How can a small protein hold on to a surface that is part greasy and part charged? The site on the DUF6916 domain-containing protein from Vallitalea guaymasensis consists mostly of strands, with hydrophobic side chains lying among acidic and basic ones. A binder has to cover the nonpolar patches while leaving partners for any polar groups it buries.

The target sequence: MVDLSTLSKIDFDTHINTTFNLSKEDTLVDLELIETRDCSTSKIESFSLLFKGPVDTLYPQDTYSLDHEKMGELNILIVPVDKNEKGIYYEAIFTRFKK

The starting design, a 78-residue minibinder: MRVRFPNGSIELPDAYVEDVQAKDRGRVKVVRETDLAAQLQLLDEDGEVIAIATVSKDDFAKVRSQVAKQPNVTIEPN

Nothing here is measured in a lab: structures and outcomes alike are computed predictions. Every replacement is in the binder, and each mutant is built on and compared with the running best, initially the starting design.

## Mutant 1: position 39

Problem: What is the best estimate of whether Q39→R strengthens, weakens or preserves binding?

Solution: It preserves it, by this estimate. The binder's strand residue Q39 only grazes the target's E91 and I93, whereas arginine forms a salt bridge with E91. The binder's R32 already pairs with that glutamate, so a second positive charge may add little. The replacement is not kept.

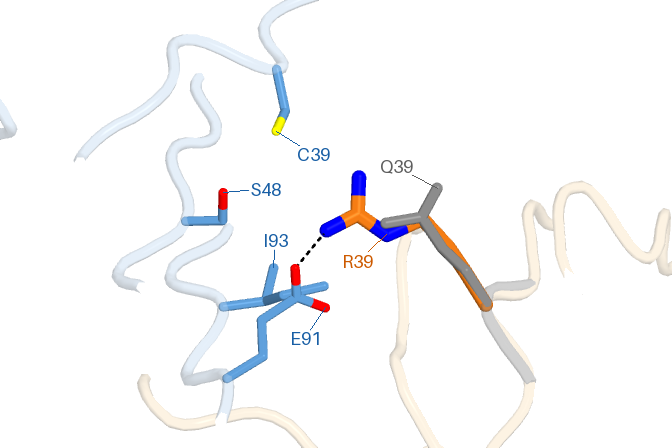
Q39→R near the target's E91 and I93, with the old side chain gray, the new one orange and target residues blue. Throughout, dashed lines are the polar contacts of just the one model drawn; the description keeps to bonds found in a majority of the models.

## Mutant 2: positions 36 and 56

Problem: What happens to binding in the variant with L36→Q and S56→R?

Solution: It likely goes down sharply. The binder's loop residue L36 rests against the target's L58, P80, V81 and D82, and polar glutamine keeps only D82. On a binder strand, R56 touches the target's Q61 and P80 but loses the backbone hydrogen bond that S56 makes to Q61. The binder's D59 loses its bond to Q61 too. Lost nonpolar contact and lost hydrogen bonds could each be responsible, and neither replacement is kept.

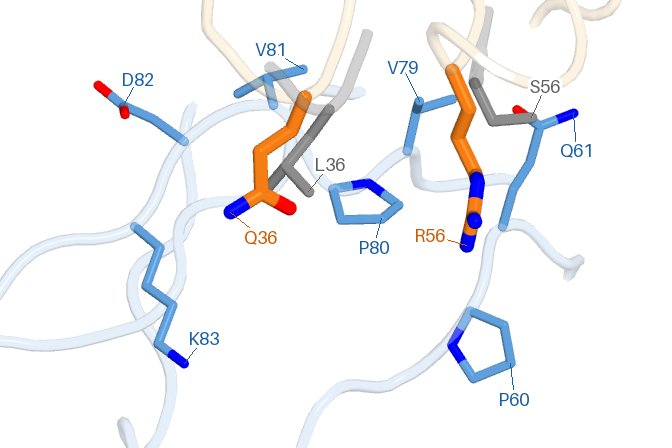
L36→Q and S56→R with the target's Q61, P80, V81 and D82.

## Mutant 3: position 37

Problem: Is A37→P likely to be harmful to binding?

Solution: Yes, likely very harmful. The binder's A37 lies in a strand, against the target's V81. With proline, the model cannot place the binder reliably, so there are no new contacts to interpret. Proline lacks a backbone NH and restricts the chain's shape, which may distort the strand. Alanine stays.

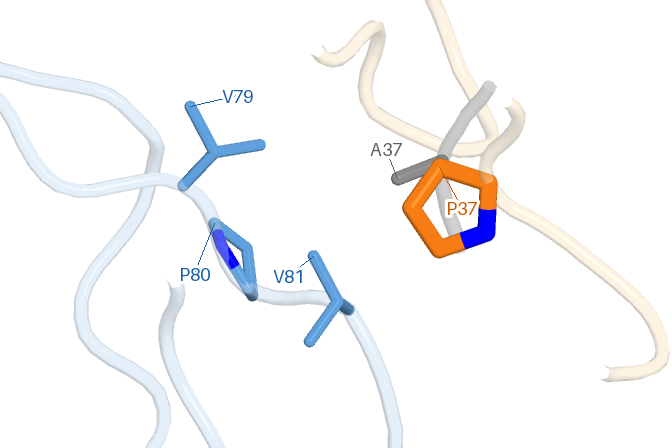
A37→P beside the target's V79, P80 and V81.

## Mutant 4: positions 16 and 34

Problem: Is it true that Y16→W with T34→F would leave binding unaffected?

Solution: Yes, it is predicted to be essentially unaffected. Both sit in binder loops. Y16 touches the target's L4, S5, F94, T95 and R96; tryptophan trades S5 for F47 and hydrogen-bonds to the L4 backbone. F34 gives up threonine's hydrogen bond to the target's V81 backbone but leans on V81, D82 and E91.

The binder's D35 gains backbone hydrogen bonds, though it comes near the like-charged target D82, and the binder's R32 and D44 lose their salt bridges. Gains and losses may cancel. Neither replacement is kept.

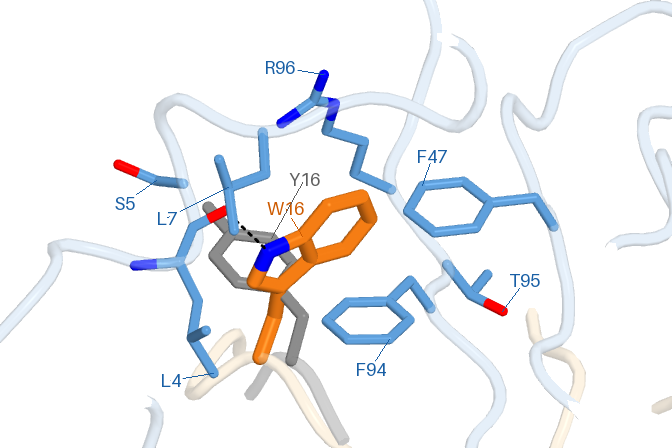
Y16→W among the target's L4, S5, F47, F94, T95 and R96.

## Mutant 5: position 54

Problem: Would T54→S be expected to strengthen, weaken or preserve binding?

Solution: It preserves it, by this estimate. At this binder strand position, both residues touch the target's V79 and hydrogen-bond to its E91. Serine keeps the hydroxyl, so threonine's extra methyl seems dispensable. The binder's Y16 loses contact with the target's F94 at no evident cost. The running best stands.

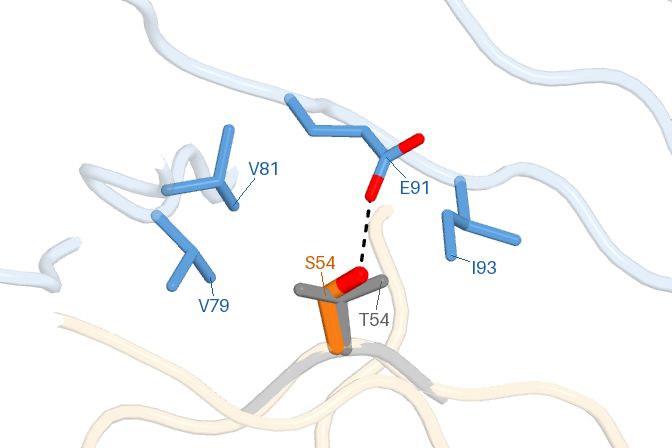
T54→S near the target's V79 and E91.

## Mutant 6: position 1

Problem: What happens to binding in the M1→A variant?

Solution: It likely stays put. M1, which begins the binder's first strand, touches the target's T95, while the shorter alanine makes no lasting contact. That touch apparently contributes little. Methionine is retained.

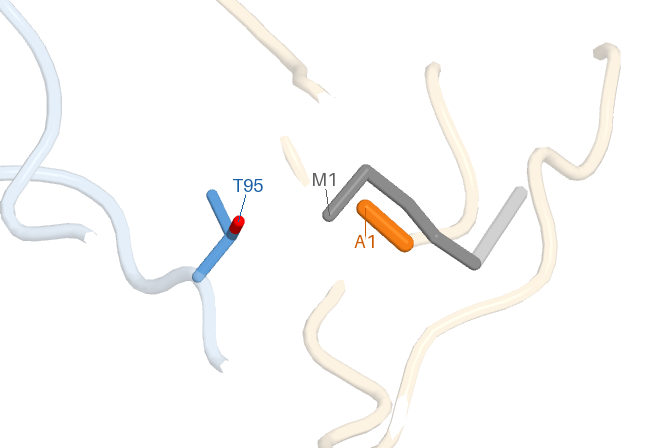
M1→A with the target's T95.

## Mutant 7: position 59

Problem: Is D59→E likely to harm binding?

Solution: No, it is likely beneficial. In the binder's helix, D59 touches the target's Q61 and hydrogen-bonds to it. Glutamate keeps the touch without the bond, and elsewhere the binder's D14 gains contact with the target's T95. The local contacts do not explain the gain, although glutamate generally suits a helix better than aspartate does. This mutant becomes the running best.

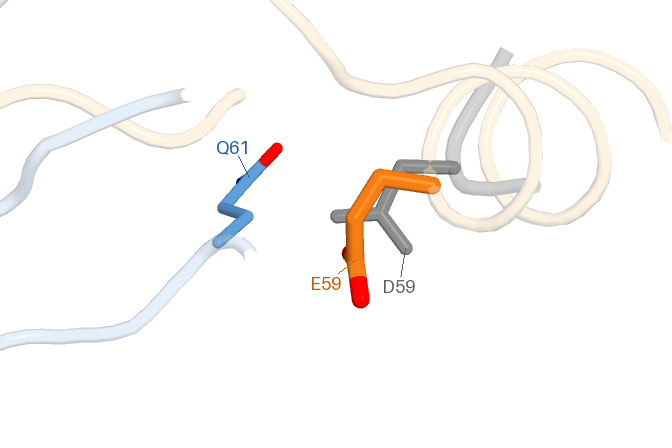
D59→E beside the target's Q61.

## Mutant 8: positions 16 and 59

Problem: Would Y16→F together with E59→D leave binding unaffected?

Solution: No, binding is predicted to drop. In the running best, the binder's Y16 touches the target's L4, S5, F47, F94, T95 and R96, and hydrogen-bonds to R96 and the L7 backbone. Phenylalanine, lacking the hydroxyl, loses both bonds and touches only F94, T95 and R96. The binder's D59 regains its bond to the target's Q61, while D14 loses hold of the target's T95.

The hydroxyl may matter, but undoing the helpful D59→E could account for the drop by itself. Neither replacement is kept.

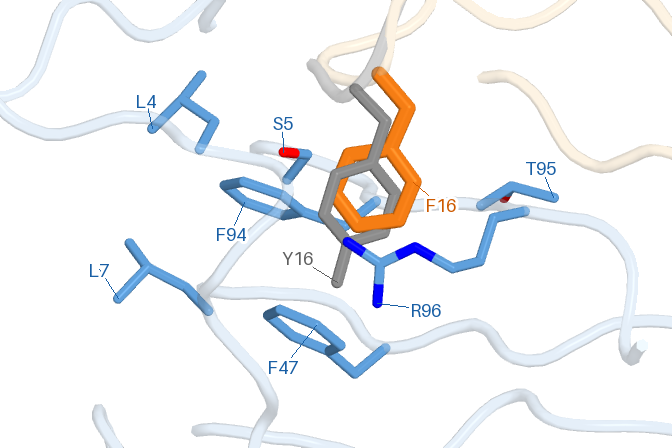
Y16→F with the target's L4, L7, F47, F94 and R96.

## Mutant 9: position 1

Problem: What is the best estimate of how M1→Q affects binding?

Solution: It weakens it greatly, by this estimate. Glutamine loses methionine's contact with the target's T95, and the binder shifts. Its D14 leaves the target's T95, its A15 loses a backbone hydrogen bond with the target's I93, and its N7 engages the target's L77 and I93 instead.

Alanine loses the same T95 contact harmlessly in the starting design, so that loss is a poor explanation. The shift looks more relevant, though the contacts do not reveal its cause. M1 stays.

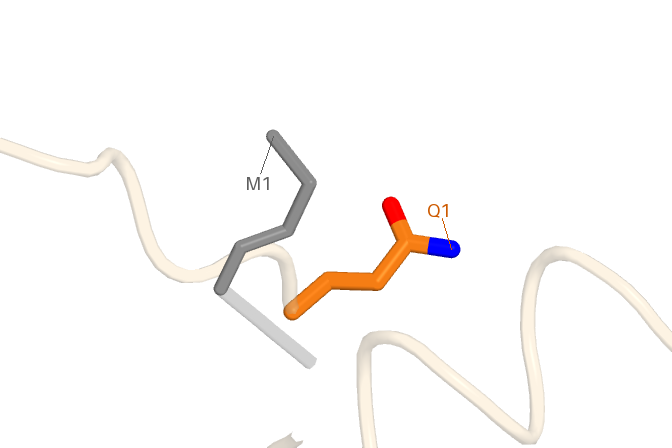
M1→Q, with the old binder laid onto the new pose and no target residue close enough to draw.

## Mutant 10: position 18

Problem: What happens to binding with E18→P?

Solution: It likely goes down. The binder's strand residue E18 lies against the target's R96, whereas proline only brushes T95 and R96. The binder's M1 and D14 also lose the target's T95, although I52 gains contact with the target's I93. Proline removes a negative charge near an arginine and may also bend this stretch of backbone. It is not kept.

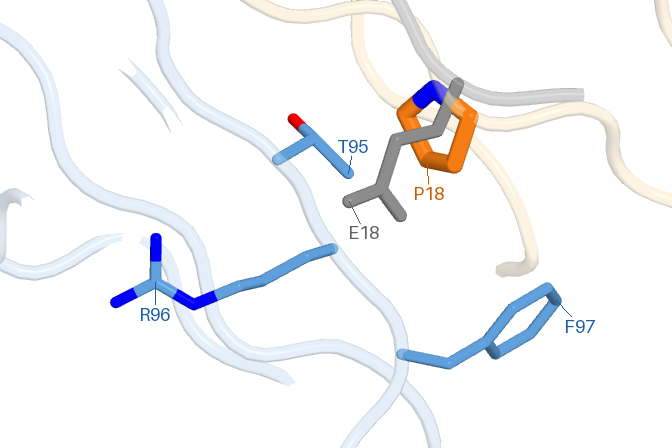
E18→P near the target's T95, R96 and F97.

## Mutant 11: position 14

Problem: Is D14→F likely to be harmful to binding?

Solution: Yes, likely harmful. The binder's loop residue D14 touches the target's F94 and T95 and hydrogen-bonds to the T95 backbone. Phenylalanine keeps only the touch on T95. The binder's Y16 gains backbone bonds with the target's I93 and T95, but loses its bond to L7 and its contact with F47. A small polar residue seems to seat this loop better than a bulky ring does, and D14 stays.

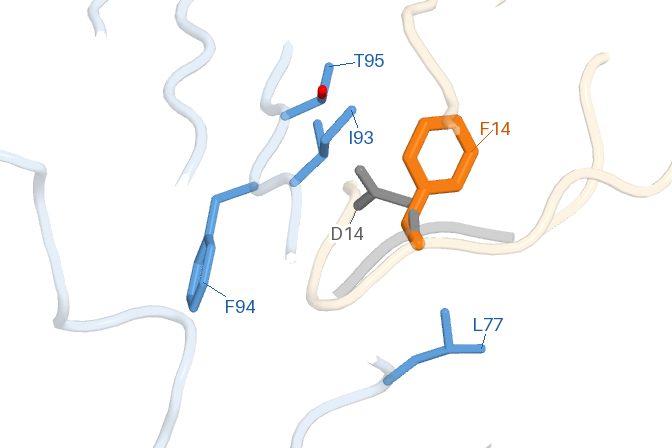
D14→F beside the target's F94 and T95.

## Mutant 12: positions 15 and 49

Problem: Is it true that A15→P with V49→P would leave binding unaffected?

Solution: No, binding is expected to drop. Both are binder loop positions. A15 touches the target's F94 and makes a backbone-to-backbone hydrogen bond with its I93, while proline loses both and merely skims the target's L77. P49 touches the target's T41, as valine does. The binder's M1 and D14 lose the target's T95. The contacts point toward position 15, but the pairing prevents a firm attribution. Neither proline is kept.

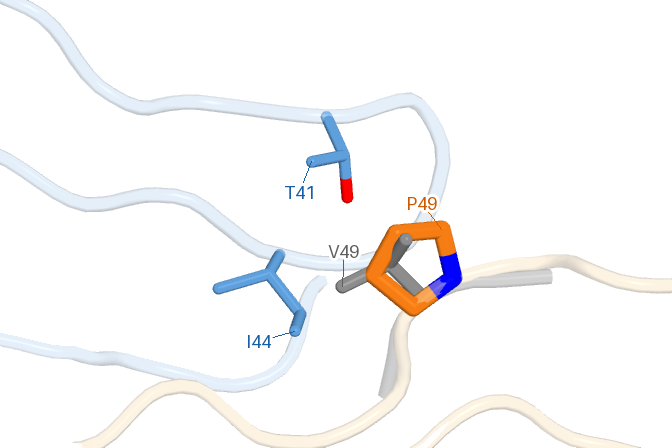
V49→P with the target's T41 and I44.

## Mutant 13: positions 15 and 36

Problem: Would A15→N with L36→Y be expected to strengthen, weaken or preserve binding?

Solution: The pair strengthens it, by this estimate. The binder's N15 keeps alanine's backbone bond with the target's I93 and its contact with F94. It adds contacts with the target's L4 and L77, plus hydrogen bonds to the L77 and I93 backbones, a job well suited to a side-chain amide.

In the other binder loop, L36 touches the target's P80, V81 and D82; the broader tyrosine gives up P80 but reaches L58 and K83. Either replacement or both may supply the gain. Both enter the new running best.

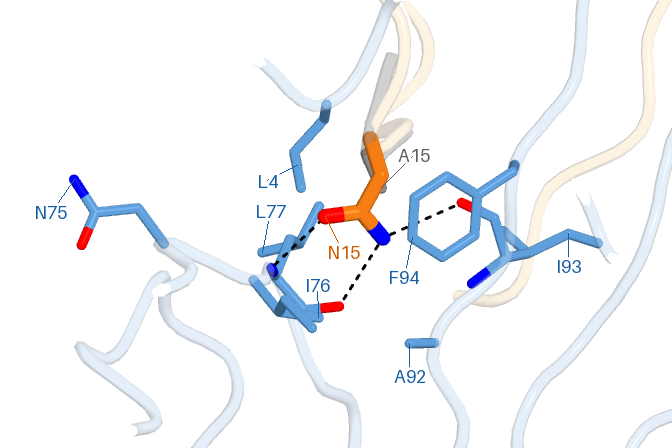
A15→N among the target's L4, L77, I93 and F94.

## Mutant 14: positions 15 and 16

Problem: What happens to binding in the variant with N15→P and Y16→K?

Solution: It likely falls steeply. The binder's P15 makes no lasting contact, losing asparagine's bonds to the target's L77 and I93. Its K16 only grazes the target's L4, giving up tyrosine's hydrogen bonds and its contacts with F47, F94 and their neighbors. The binder's M1 and D14 lose contacts as well. The loop appears to disengage, though the two effects cannot be separated. The running best stands.

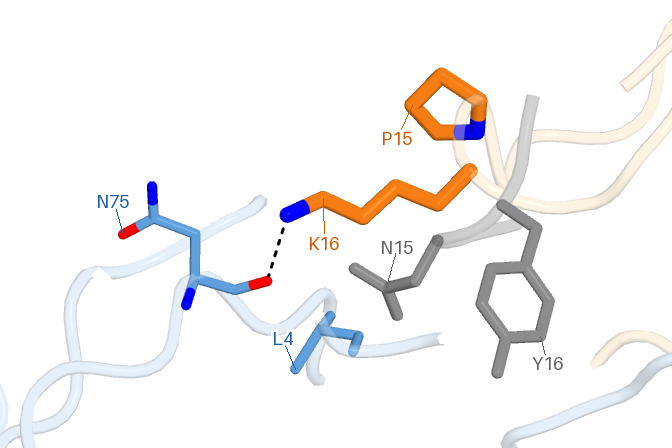
N15→P and Y16→K near the target's L4 and N75, with the old binder laid onto the new pose.

## Mutant 15: position 39

Problem: Is Q39→M likely to harm binding?

Solution: No, it is likely neutral. The binder's Q39 hardly reaches the target's E91, while methionine settles against the target's V81. With neither a salt bridge nor a nonpolar contact helping here, this strand position seems peripheral. Glutamine stays.

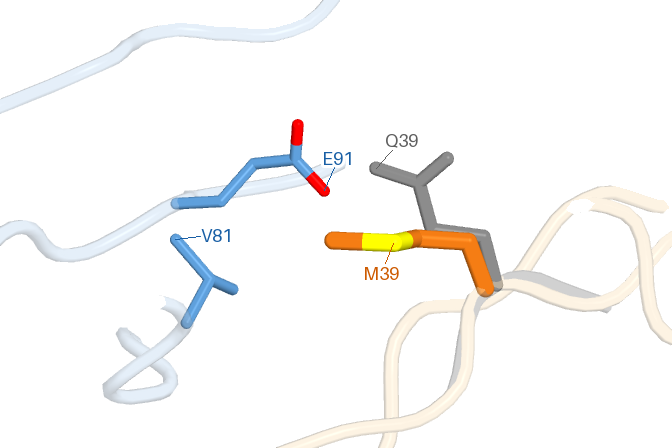
Q39→M with the target's V81 and E91.

## Mutant 16: positions 16 and 58

Problem: Would Y16→K together with D58→N leave binding unaffected?

Solution: No, binding is predicted to drop sharply. The binder's K16 makes no lasting contact, so all of tyrosine's interactions vanish, and the binder's M1 and D14 lose contacts with the target's T95 and F94. Position 58, in the binder's helix, has no steady target contact with either residue.

Lysine is the likelier cause, since both mutants carrying it fare badly, although it is never tried alone. A flexible positive side chain seems a poor match for a largely nonpolar patch bordered by the target's R96. Neither replacement is kept.

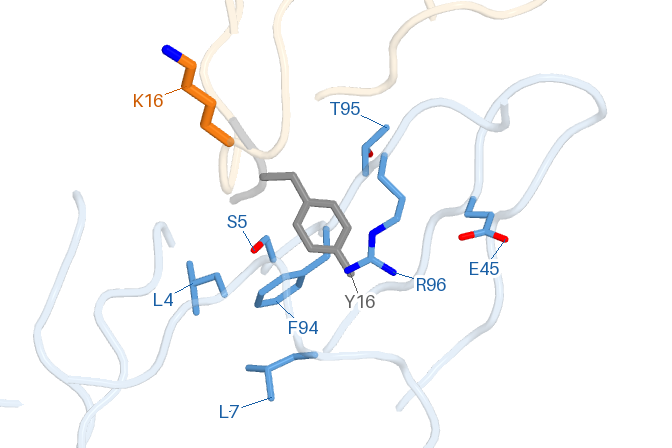
Y16→K with the target's L4, L7, F94, T95 and R96.

## What this target asks of a binder

The best design is mutant 13, which carries A15→N, L36→Y and D59→E and is predicted to bind far better than the start, with a confidently modelled interface.

Its sequence: MRVRFPNGSIELPDNYVEDVQAKDRGRVKVVRETDYAAQLQLLDEDGEVIAIATVSKDEFAKVRSQVAKQPNVTIEPN

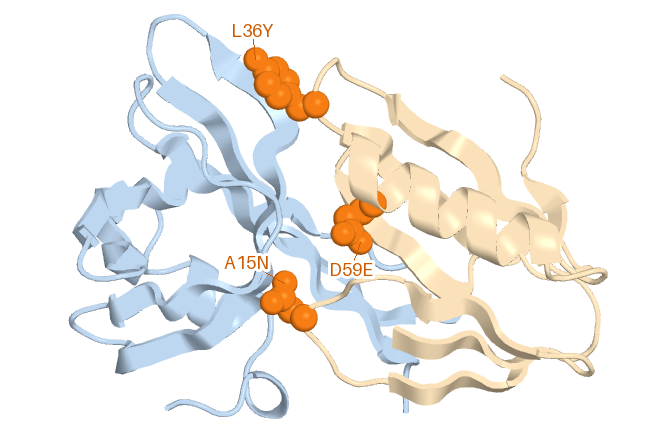
The whole final complex, with the target pale blue, the binder pale orange and side chains that differ from the start as orange spheres.

The predictions favor a binder whose loop at positions 14 to 16 fits closely along the target's I93 to R96. They favor aspartate at 14 to hydrogen-bond with the target's T95, and asparagine at 15 to bond with the target's L77 and I93 backbones. At 16 they favor an aromatic that can also hydrogen-bond: tyrosine, or possibly tryptophan.

Around the target's V81, they favor a large, mostly nonpolar side chain at binder position 36, with alanine at 37. Binder position 54 does equally well with serine or threonine facing the target's E91. Near the target's Q61, the favored design has serine at 56 and glutamate at 59. The support for N15, Y36 and S56 comes from paired replacements, so their separate contributions are uncertain.

Binder position 39 tolerates varied chemistry without predicted gain. The predictions argue against proline at 18 or 37, phenylalanine at 14 and glutamine at 1. With less certainty about the individual cause, they also disfavor lysine at 16, proline at 15, and glutamine at 36 combined with arginine at 56.